Side-chain changes in a nanobody modelled against a response regulator receiver protein

The target was a response regulator receiver protein, with the sequence: MAKILLVEDNEMNRDMLSRRLMRRGYEVSIAIDGESGLALVGTEKPDLILMDMSLPILDGWEVTRRLKANPLTQRIPVIALTAHAMSSDRDKAMEAGCDDYDTKPVELPRLLEKIEALLTMSASPSGEV

The starting nanobody, numbered sequentially rather than by an antibody scheme, was: QVQLQESGGGSVQAGGSLTLSCAASGYPVNKFRMGWFRQAPGKENEGVAAIRPFNDGTTYADSVKGRFTISRDNAKDTVYLRMNSLKPEDTAIYYCASYGSSGETGESKLYWGQGTQVTVSS

Computed backbone of the complex, before any changes:
């Protein structure tokens, strides 16, 4: 069972998306801001992160850069969730180190395909010998 | 439509080197995440190396760090895996894969090559 960390400050958005992901068999942890997102990565050890980019104060771009600069977390795939479907947002997400992006409002079938593809491409054996 | 074709596999003695190539057609390799995977007999598919779009960040499996190098040549739309100091446990079928979103649609797809055999004898 794959663990997803959802970083989203809007209560309705995170409740709706987390419930839909849980119905599909994922374990979901929720962070409501960028700093709690950084902290929860260490404790929850998610297999994938869904990162809202328009977080207040510590935005999702900066959180992603920090995750990708840290050797302990840099391998975890990050999907950026943005309000705008412009090519400049895609380029900005990829430059920050995101592994893919998608738009809000979420189209769940498309997001699920991206989640599964990235989990496949980042398939790592358990870290223990 | 995207097509990936691996080449450069073969047999080599332990300690030797091989370079695998993955030629892509239908899209530019610098805009997508490209990766190499391998499957040894009786084992699960394992990610070996990946290179990110744009910033060219690379990641490697711990078992190949320091020995393998992924790179790409955008002019030839080709991704390489240079494998040095090969060991018998590197014996596997190696697959090229590509993943990414082509821009504003947000749609991303995962494509696989056919695989190329690498055999390392002791």
């Amino acid at each position: 069972m794959a663990k997803i960390l959802l970083v989203e400050d809007n209560e309705m958005n995170r409740d709706m998306l987390s419930r839909r992901l849980m119905r599909r068999g994922y374990e979901v942890s929720i962070a409501i801001d960028g700093e709690s997102g950084l902290a929860l990565v260490g404790t929850e050890k998610p297999d994938l992160i869904l990162m809202d980019m328009s977080l207040p104060i510590l935005d999702g771009w900066e959180v992603t850069r920090r995750l990708k600069a840290n050797p302990l977390t840099q391998r975890i795939p990050v999907i950026a969730l943005t309000a705008h479907a412009m090519s400049s947002d895609r380029d900005k997400a990829m430059e920050a180190g995101c592994d893919d992006y998608d738009t809000k409002p979420v189209e769940l079938p498309r997001l699920l395909e991206k989640i599964e593809a990235l989990l496949t491409m980042s398939a790592s054996p358990s870290g223990e010998v | 439509q995207v097509q990936l074709q691996e080449s450069g596999g073969g047999s080599v003695q332990a300690g030797g080197s091989l370079t695998l190539s993955c030629a892509a057609s239908g899209y530019p390799v610098n805009k997508f995440r490209m990766g190499w995977f391998r499957q040894a007999p009786g084992k699960e598919n394992e990610g070996v190396a990946a290179i990110r779009p744009f910033n060219d960040g690379t990641t490697y499996a711990d078992s190949v760090k320091g020995r393998f190098t992924i790179s790409r040549d955008n002019a030839k739309d080709t991704v390489y895996l240079r494998m040095n100091s090969l060991k018998p446990e590197d014996t596997a079928i190696y697959y090229c894969a590509s993943y990414g979103s082509s821009g504003e649609t947000g749609e991303s797809k995962l494509y696989w090559g056919q695989g190329t055999q690498v055999t390392v004898s002791s």

Every structure and outcome below came from computer prediction, and none was measured in an assay.

The first design changed the starting nanobody, the initial working design, by R52H in CDR2 and Y99H in CDR3. R52 lay near the like-charged target K68, while Y99 hydrogen-bonded to target D100 and packed against it, A117, L118 and M121. The design was predicted to bind worse and was dropped. It had no reliable placement on the target. Histidine may have been too small and polar to replace Y99, although R52H could also have contributed.

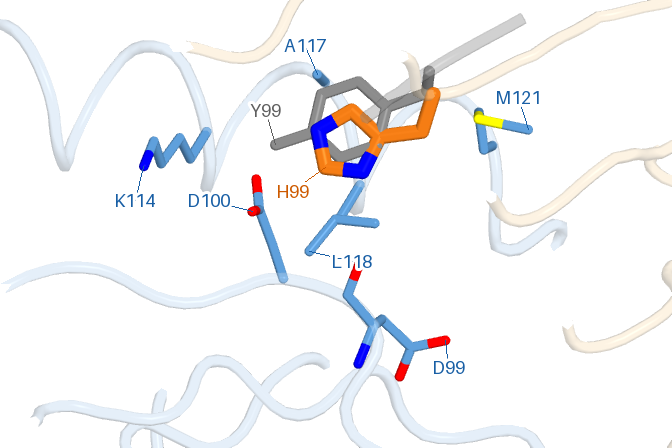
Y99H beside target D100, A117, L118 and M121, with the old side chain in gray, the new one in orange and target residues in blue. Dashes in these pictures mark polar contacts in a single prediction; only those that persist from model to model count as bonds in the text.

The next design combined T105W and L110N in CDR3. T105 only grazed target R110, whereas binder L110 rested on target A117, T120 and M121. Computed binding went down, and the pair was set aside. The model could not position the nanobody with confidence. A polar amide was plausibly a poor partner for that largely nonpolar helical patch, though the bulky tryptophan was not tested separately.

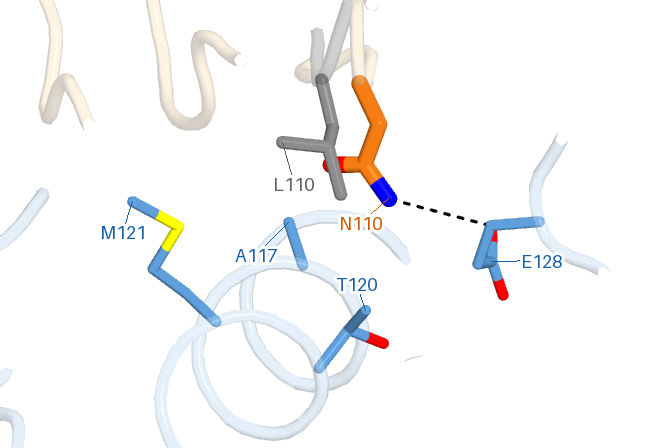
L110N near target A117, T120 and M121.

S108A and L110S, also in CDR3, followed. S108 hydrogen-bonded to target D100 and lay against K114, and L110 covered the patch around target M121. The predicted effect was negative, so neither was kept. No dependable pose emerged. Alanine lacks the serine hydroxyl and serine lacks the leucine's nonpolar bulk, so either loss could have been responsible.

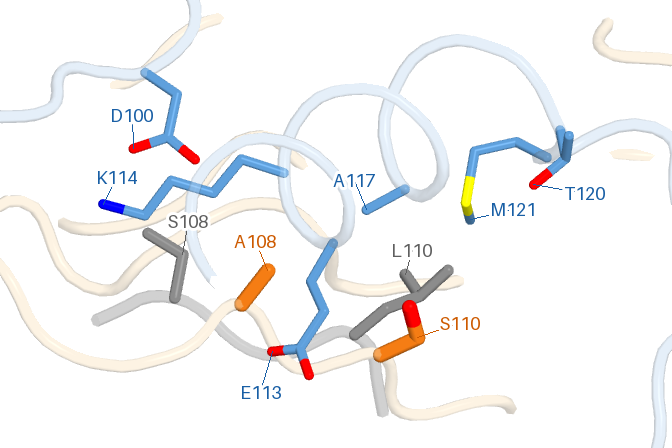
S108A and L110S with target D100, K114, A117, T120 and M121.

K31Q in CDR1 was paired with Y99R. K31 made a backbone hydrogen bond to target R90, and Y99 spanned target D100 and the helix bearing A117, L118 and M121. This design underperformed the working design in silico and was discarded. Its placement was uncertain. Glutamine could in principle keep a backbone bond, which cast more suspicion on putting a charge at the partly nonpolar site of Y99.

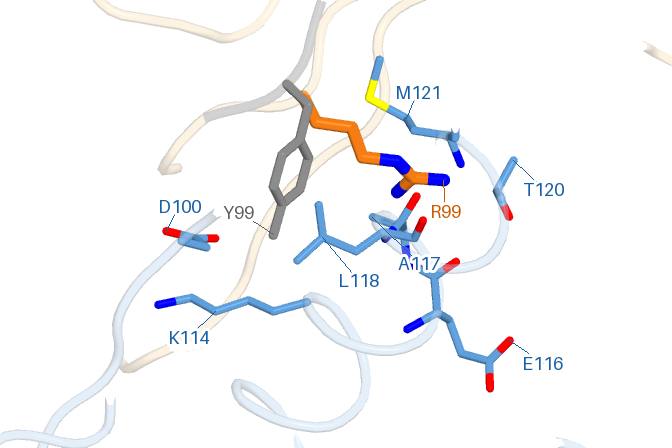
Y99R, laid onto the earlier design's pose, with target D100, A117, L118 and M121.

Another CDR3 design carried T105E and L110F, replacing the threonine that brushed target R110 and the leucine on target A117, T120 and M121. It was predicted to bind worse and was not retained. The complex could not be modelled confidently. Phenylalanine is nonpolar but broad and rigid, so shape may have mattered at binder position 110, unless the added glutamate was the cause.

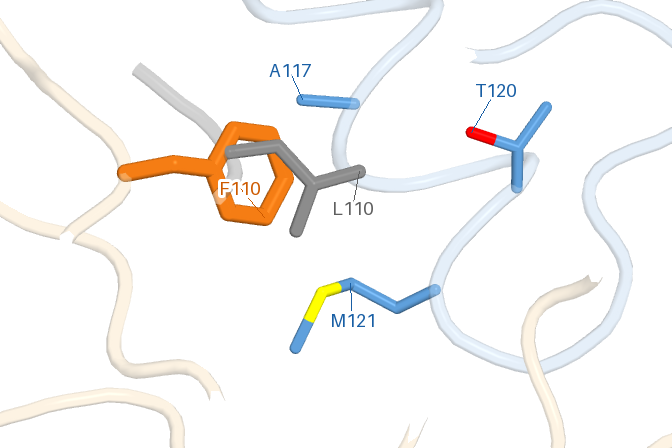
L110F next to target A117, T120 and M121.

G103A and G106Q replaced two CDR3 glycines. G103 had marginal contact with target Y101, and G106 formed a backbone hydrogen bond to target K114. Computed binding stayed about the same, and the working design stood. Without a trustworthy pose for the variant, no contacts could explain the result.

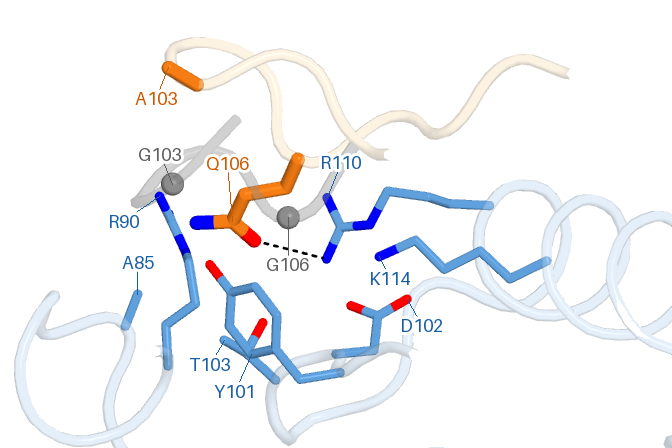
G106Q and G103A near target A85, Y101, T103, R110 and K114.

F54W in CDR2 was then combined with Y99R. F54 packed against target M94, and Y99 against target D100, A117, L118 and M121. The predicted effect was negative, and the changes were abandoned. Again the binding position was unresolved. A second decline with Y99R, under a different companion change, pointed toward the tyrosine's importance and left the effect of tryptophan unknown.

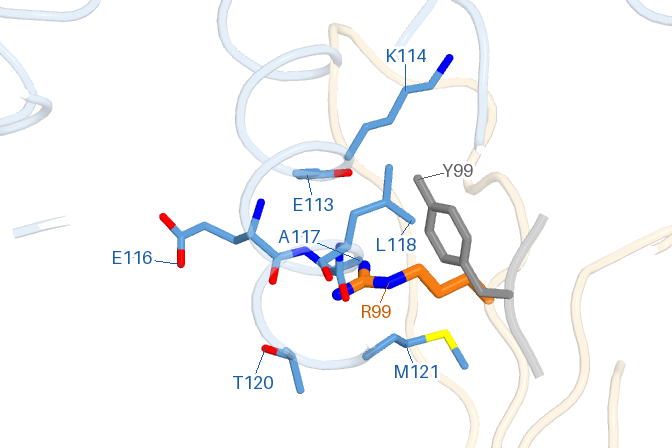
Y99R, laid onto the earlier design's pose, near target K114, A117, L118 and M121.

The next design carried G57I in CDR2 and G106L in CDR3. G57 had no consistent target contact, and G106 had its backbone bond to target K114. This pair outperformed the working design in silico and replaced it. L106 kept the bond and packed against target A85, Y101, T103 and R110. I57 reached target Q74, and binder R52 gained a hydrogen bond to that residue's backbone. Both new side chains probably helped by supplying nonpolar surface where glycine offered none, but their shares could not be separated.

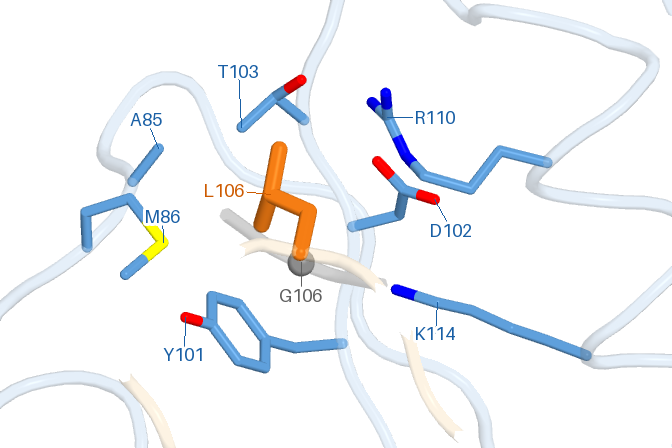
G106L among target A85, Y101, T103, R110 and K114.

T59S in CDR2 was tested with Y99R. T59 leaned on target R75, and Y99 still bonded to target D100 and packed beside M121. Computed binding went down sharply, and both were rejected. No convincing pose was found. Serine removed only a methyl group, so the loss of the aromatic ring seemed the likelier cause, in line with the earlier Y99 replacements.

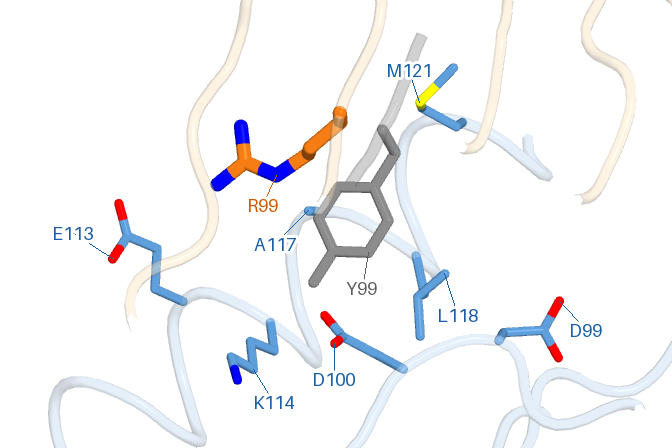
Y99R with target D100, K114, A117, L118 and M121.

R52P in CDR2 came with G103N in CDR3. R52, though near target K68, now formed a salt bridge with target D99 and a hydrogen bond to the Q74 backbone. G103 only skimmed target R90. The design was predicted to bind far worse and was dropped. Its pose was unreliable. Proline can make neither of the arginine's bonds and may have distorted the loop, while replacing a flexible glycine may have added to the cost.

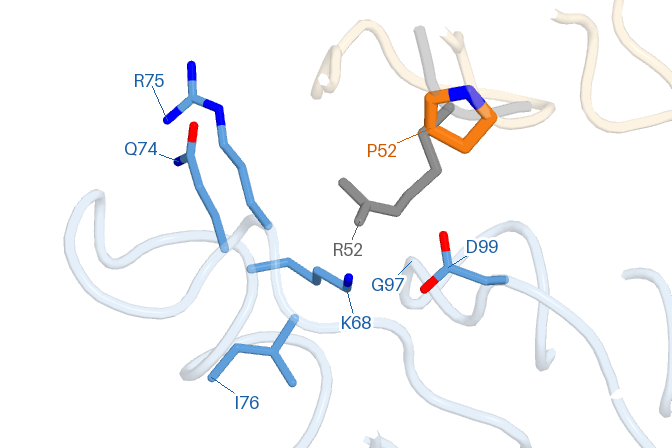
R52P near target K68, Q74, R75 and D99.

R33L in CDR1 and F54Y in CDR2 were introduced together. R33 formed a salt bridge with target D99 and lay against M121, and F54 touched target M94 and E95. The predicted effect was positive, and this became the working design. L33 gave up the salt bridge but stayed on M121. Y54 stayed on M94 and added hydrogen bonds to target R90 and D91, while framework Y60 and D62 gained a backbone hydrogen bond and a salt bridge, respectively, with target R75. Leucine may have suited the methionine better, and the tyrosine hydroxyl its polar surroundings, but neither change was isolated.

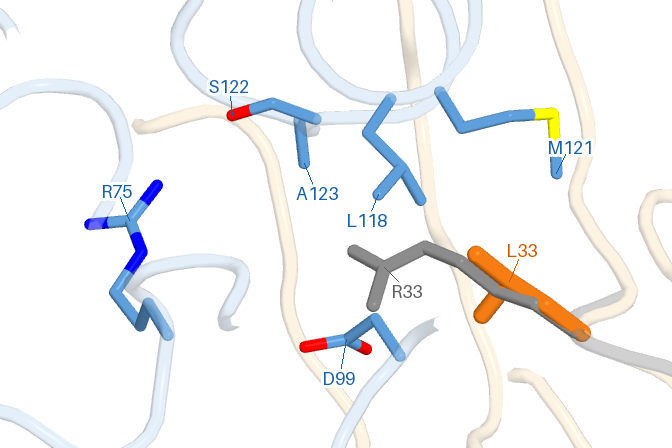
R33L beside target D99, L118 and M121.

I57H in CDR2 and L106E in CDR3 came next. In the current model I57 rested on target K68, and L106 packed against target Y101, T103 and R110 and bonded through its backbone to K114. Computed binding went down, so the working design was unchanged. H57 scarcely reached K68, and E106 had no lasting contact. The binder's bonds from K31 to target R90 and from Y60 and D62 to target R75 disappeared, although binder G47 and Y99 gained contacts. Despite its basic residues, the site around binder position 106 appeared to prefer nonpolar packing to a negative charge.

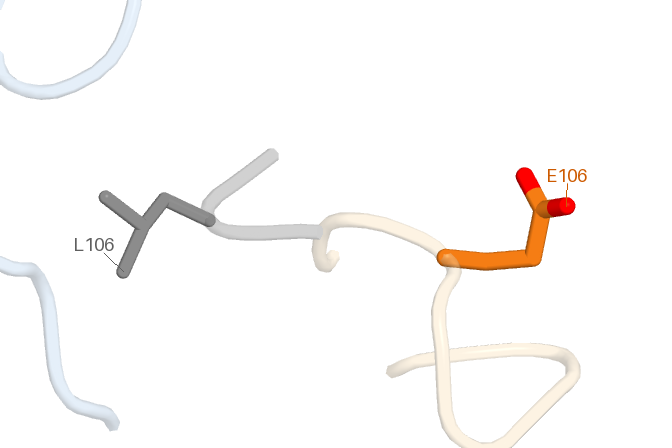
L106E, with the old binder laid onto the new pose and no target residue close enough to be drawn.

The following design made two CDR3 changes, E107R and L110I. E107 touched target R110 and sat near the like-charged E113, and L110 covered target A117, T120 and M121. It was predicted to bind better and was carried forward as the working design. R107 kept the contact with target R110 and formed a salt bridge with E113, while I110 covered the same patch as leucine. The bonds from binder K31, Y60 and D62 were lost. Turning repulsion into attraction was the most evident explanation, although isoleucine may also have fitted more closely.

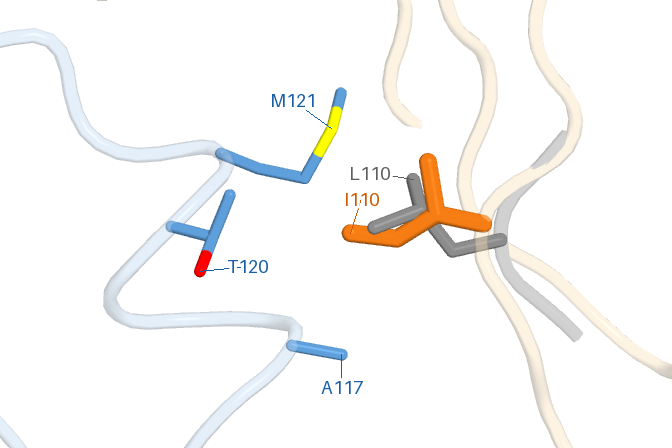
L110I against target A117, T120 and M121.

F32L in CDR1 and S101T in CDR3 altered residues that had no persistent target contact in the working design. The predicted effect was neutral, and the pair was not adopted. L32 remained out of contact and T101 just brushed target R90. Binder K31 gained a salt bridge with target D91 and Y54 touched target E95, without evident benefit. Both changed positions seemed peripheral.

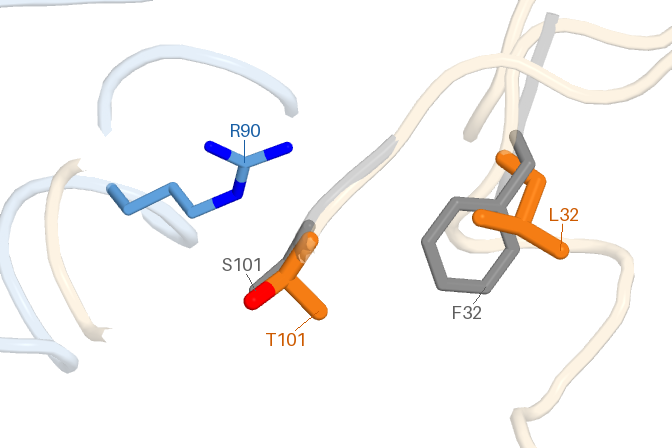
S101T and F32L with target R90.

S101T was next paired with G103F, again at CDR3 positions lacking regular contact. This design underperformed in silico and was discarded. T101 hydrogen-bonded to target D100, and F103 packed against target S87 and R90. Binder S108 exchanged its packing on target K114 for a hydrogen bond, and binder R52 touched target R75. These contacts did not explain the decline. Since S101T had just appeared in a neutral design, a bulky residue in place of G103 was the likelier burden.

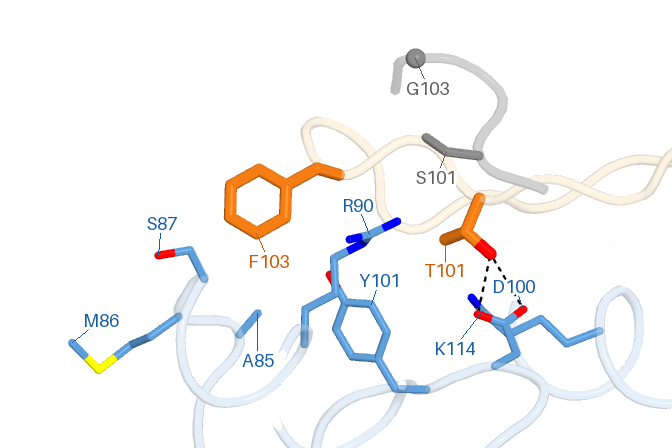
G103F and S101T near target S87, R90 and D100, with the old binder laid onto the new pose.

R107Y and I110K were then made in CDR3. R107 touched target R110 and formed the salt bridge with E113, and I110 sat on target A117, T120 and M121. The predicted effect was strongly negative, and neither was kept. Y107 still touched target R110 but lost the bridge, and K110 barely reached T120 and M121. Binder F37 and A97 lost their packing on that patch, while K31, Y54 and S101 gained contacts with target R90 or E95. A charge on the nonpolar patch probably loosened this side of the interface, compounding the lost ion pair.

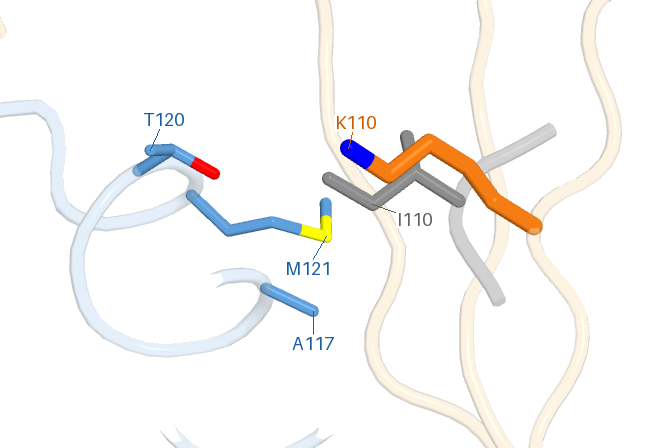
I110K beside target A117, T120 and M121.

R52N in CDR2 was combined with R107E in CDR3. R52, still near target K68, bonded to the target R75 backbone and formed a salt bridge with D99, while R107 paired with target E113. Computed binding went down, and the working design kept both arginines. N52 made only a hydrogen bond to D99, and E107 again placed like charges together at E113. Losing the salt bridges was the probable cause, with the contribution of each unresolved.

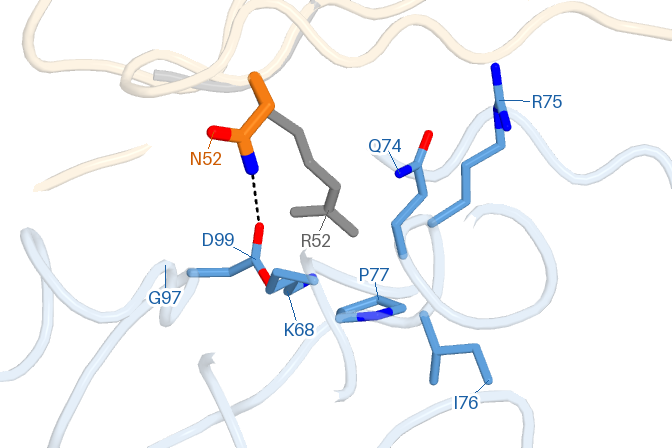
R52N with target K68, R75 and D99.

G100L and S101T changed adjacent CDR3 residues, neither in steady contact with the target. The design performed about as well as the working design in silico and did not replace it. L100 found no partner, while T101 packed against and hydrogen-bonded to target D100. Binder S108 again traded packing on target K114 for a hydrogen bond, and binder R52 and I57 touched target R75 and K68, respectively. The added contacts apparently brought no net advantage.

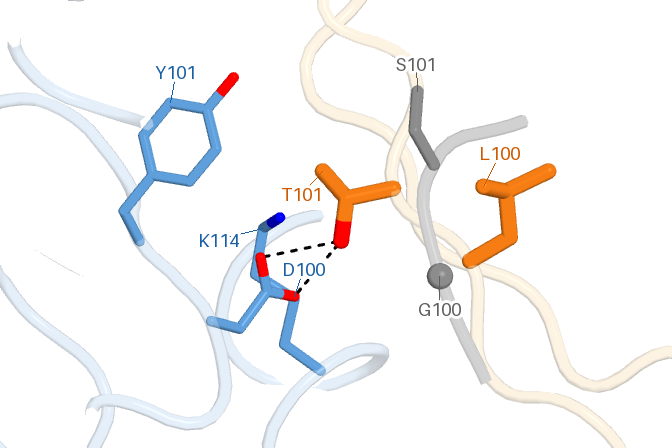
S101T and G100L near target D100, Y101 and K114.

The best design overall carried R33L, F54Y, G57I, G106L, E107R and L110I. It was predicted to bind far better than the starting nanobody, with moderate confidence in the modelled interface. Its sequence was: QVQLQESGGGSVQAGGSLTLSCAASGYPVNKFLMGWFRQAPGKENEGVAAIRPYNDITTYADSVKGRFTISRDNAKDTVYLRMNSLKPEDTAIYYCASYGSSGETLRSKIYWGQGTQVTVSS

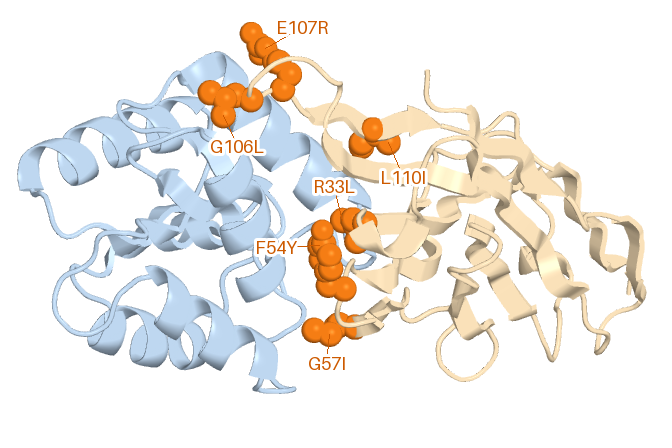
The final complex, with the target in pale blue, the binder in pale orange and side chains that differ from the start as orange spheres.

Overall, the predictions favored nonpolar coverage of the target helix bearing A117, L118, T120 and M121, supplied by binder L33, F37, A97, Y99 and I110. Position 99 suited tyrosine, which also hydrogen-bonded to target D100, as did binder S108. Position 110 suited a branched aliphatic residue, and leucine at 106 fitted against target A85, Y101 and R110. Arginines at binder positions 52 and 107 were favored opposite target D99 and E113. In CDR2, Y54 rested on target M94, I57 on Q74 and T59 on R75, although the hydrogen bonds of Y54 did not persist in the final model.

The predictions disfavored designs that replaced Y99 or R52, placed polar, charged or aromatic residues at 110, put glutamate at 106 or 107, or put residues larger than alanine at 103. Changes at binder positions 32, 100 and 101 offered no computed gain. Because every design changed two residues at once, these preferences remained inferences about individual positions.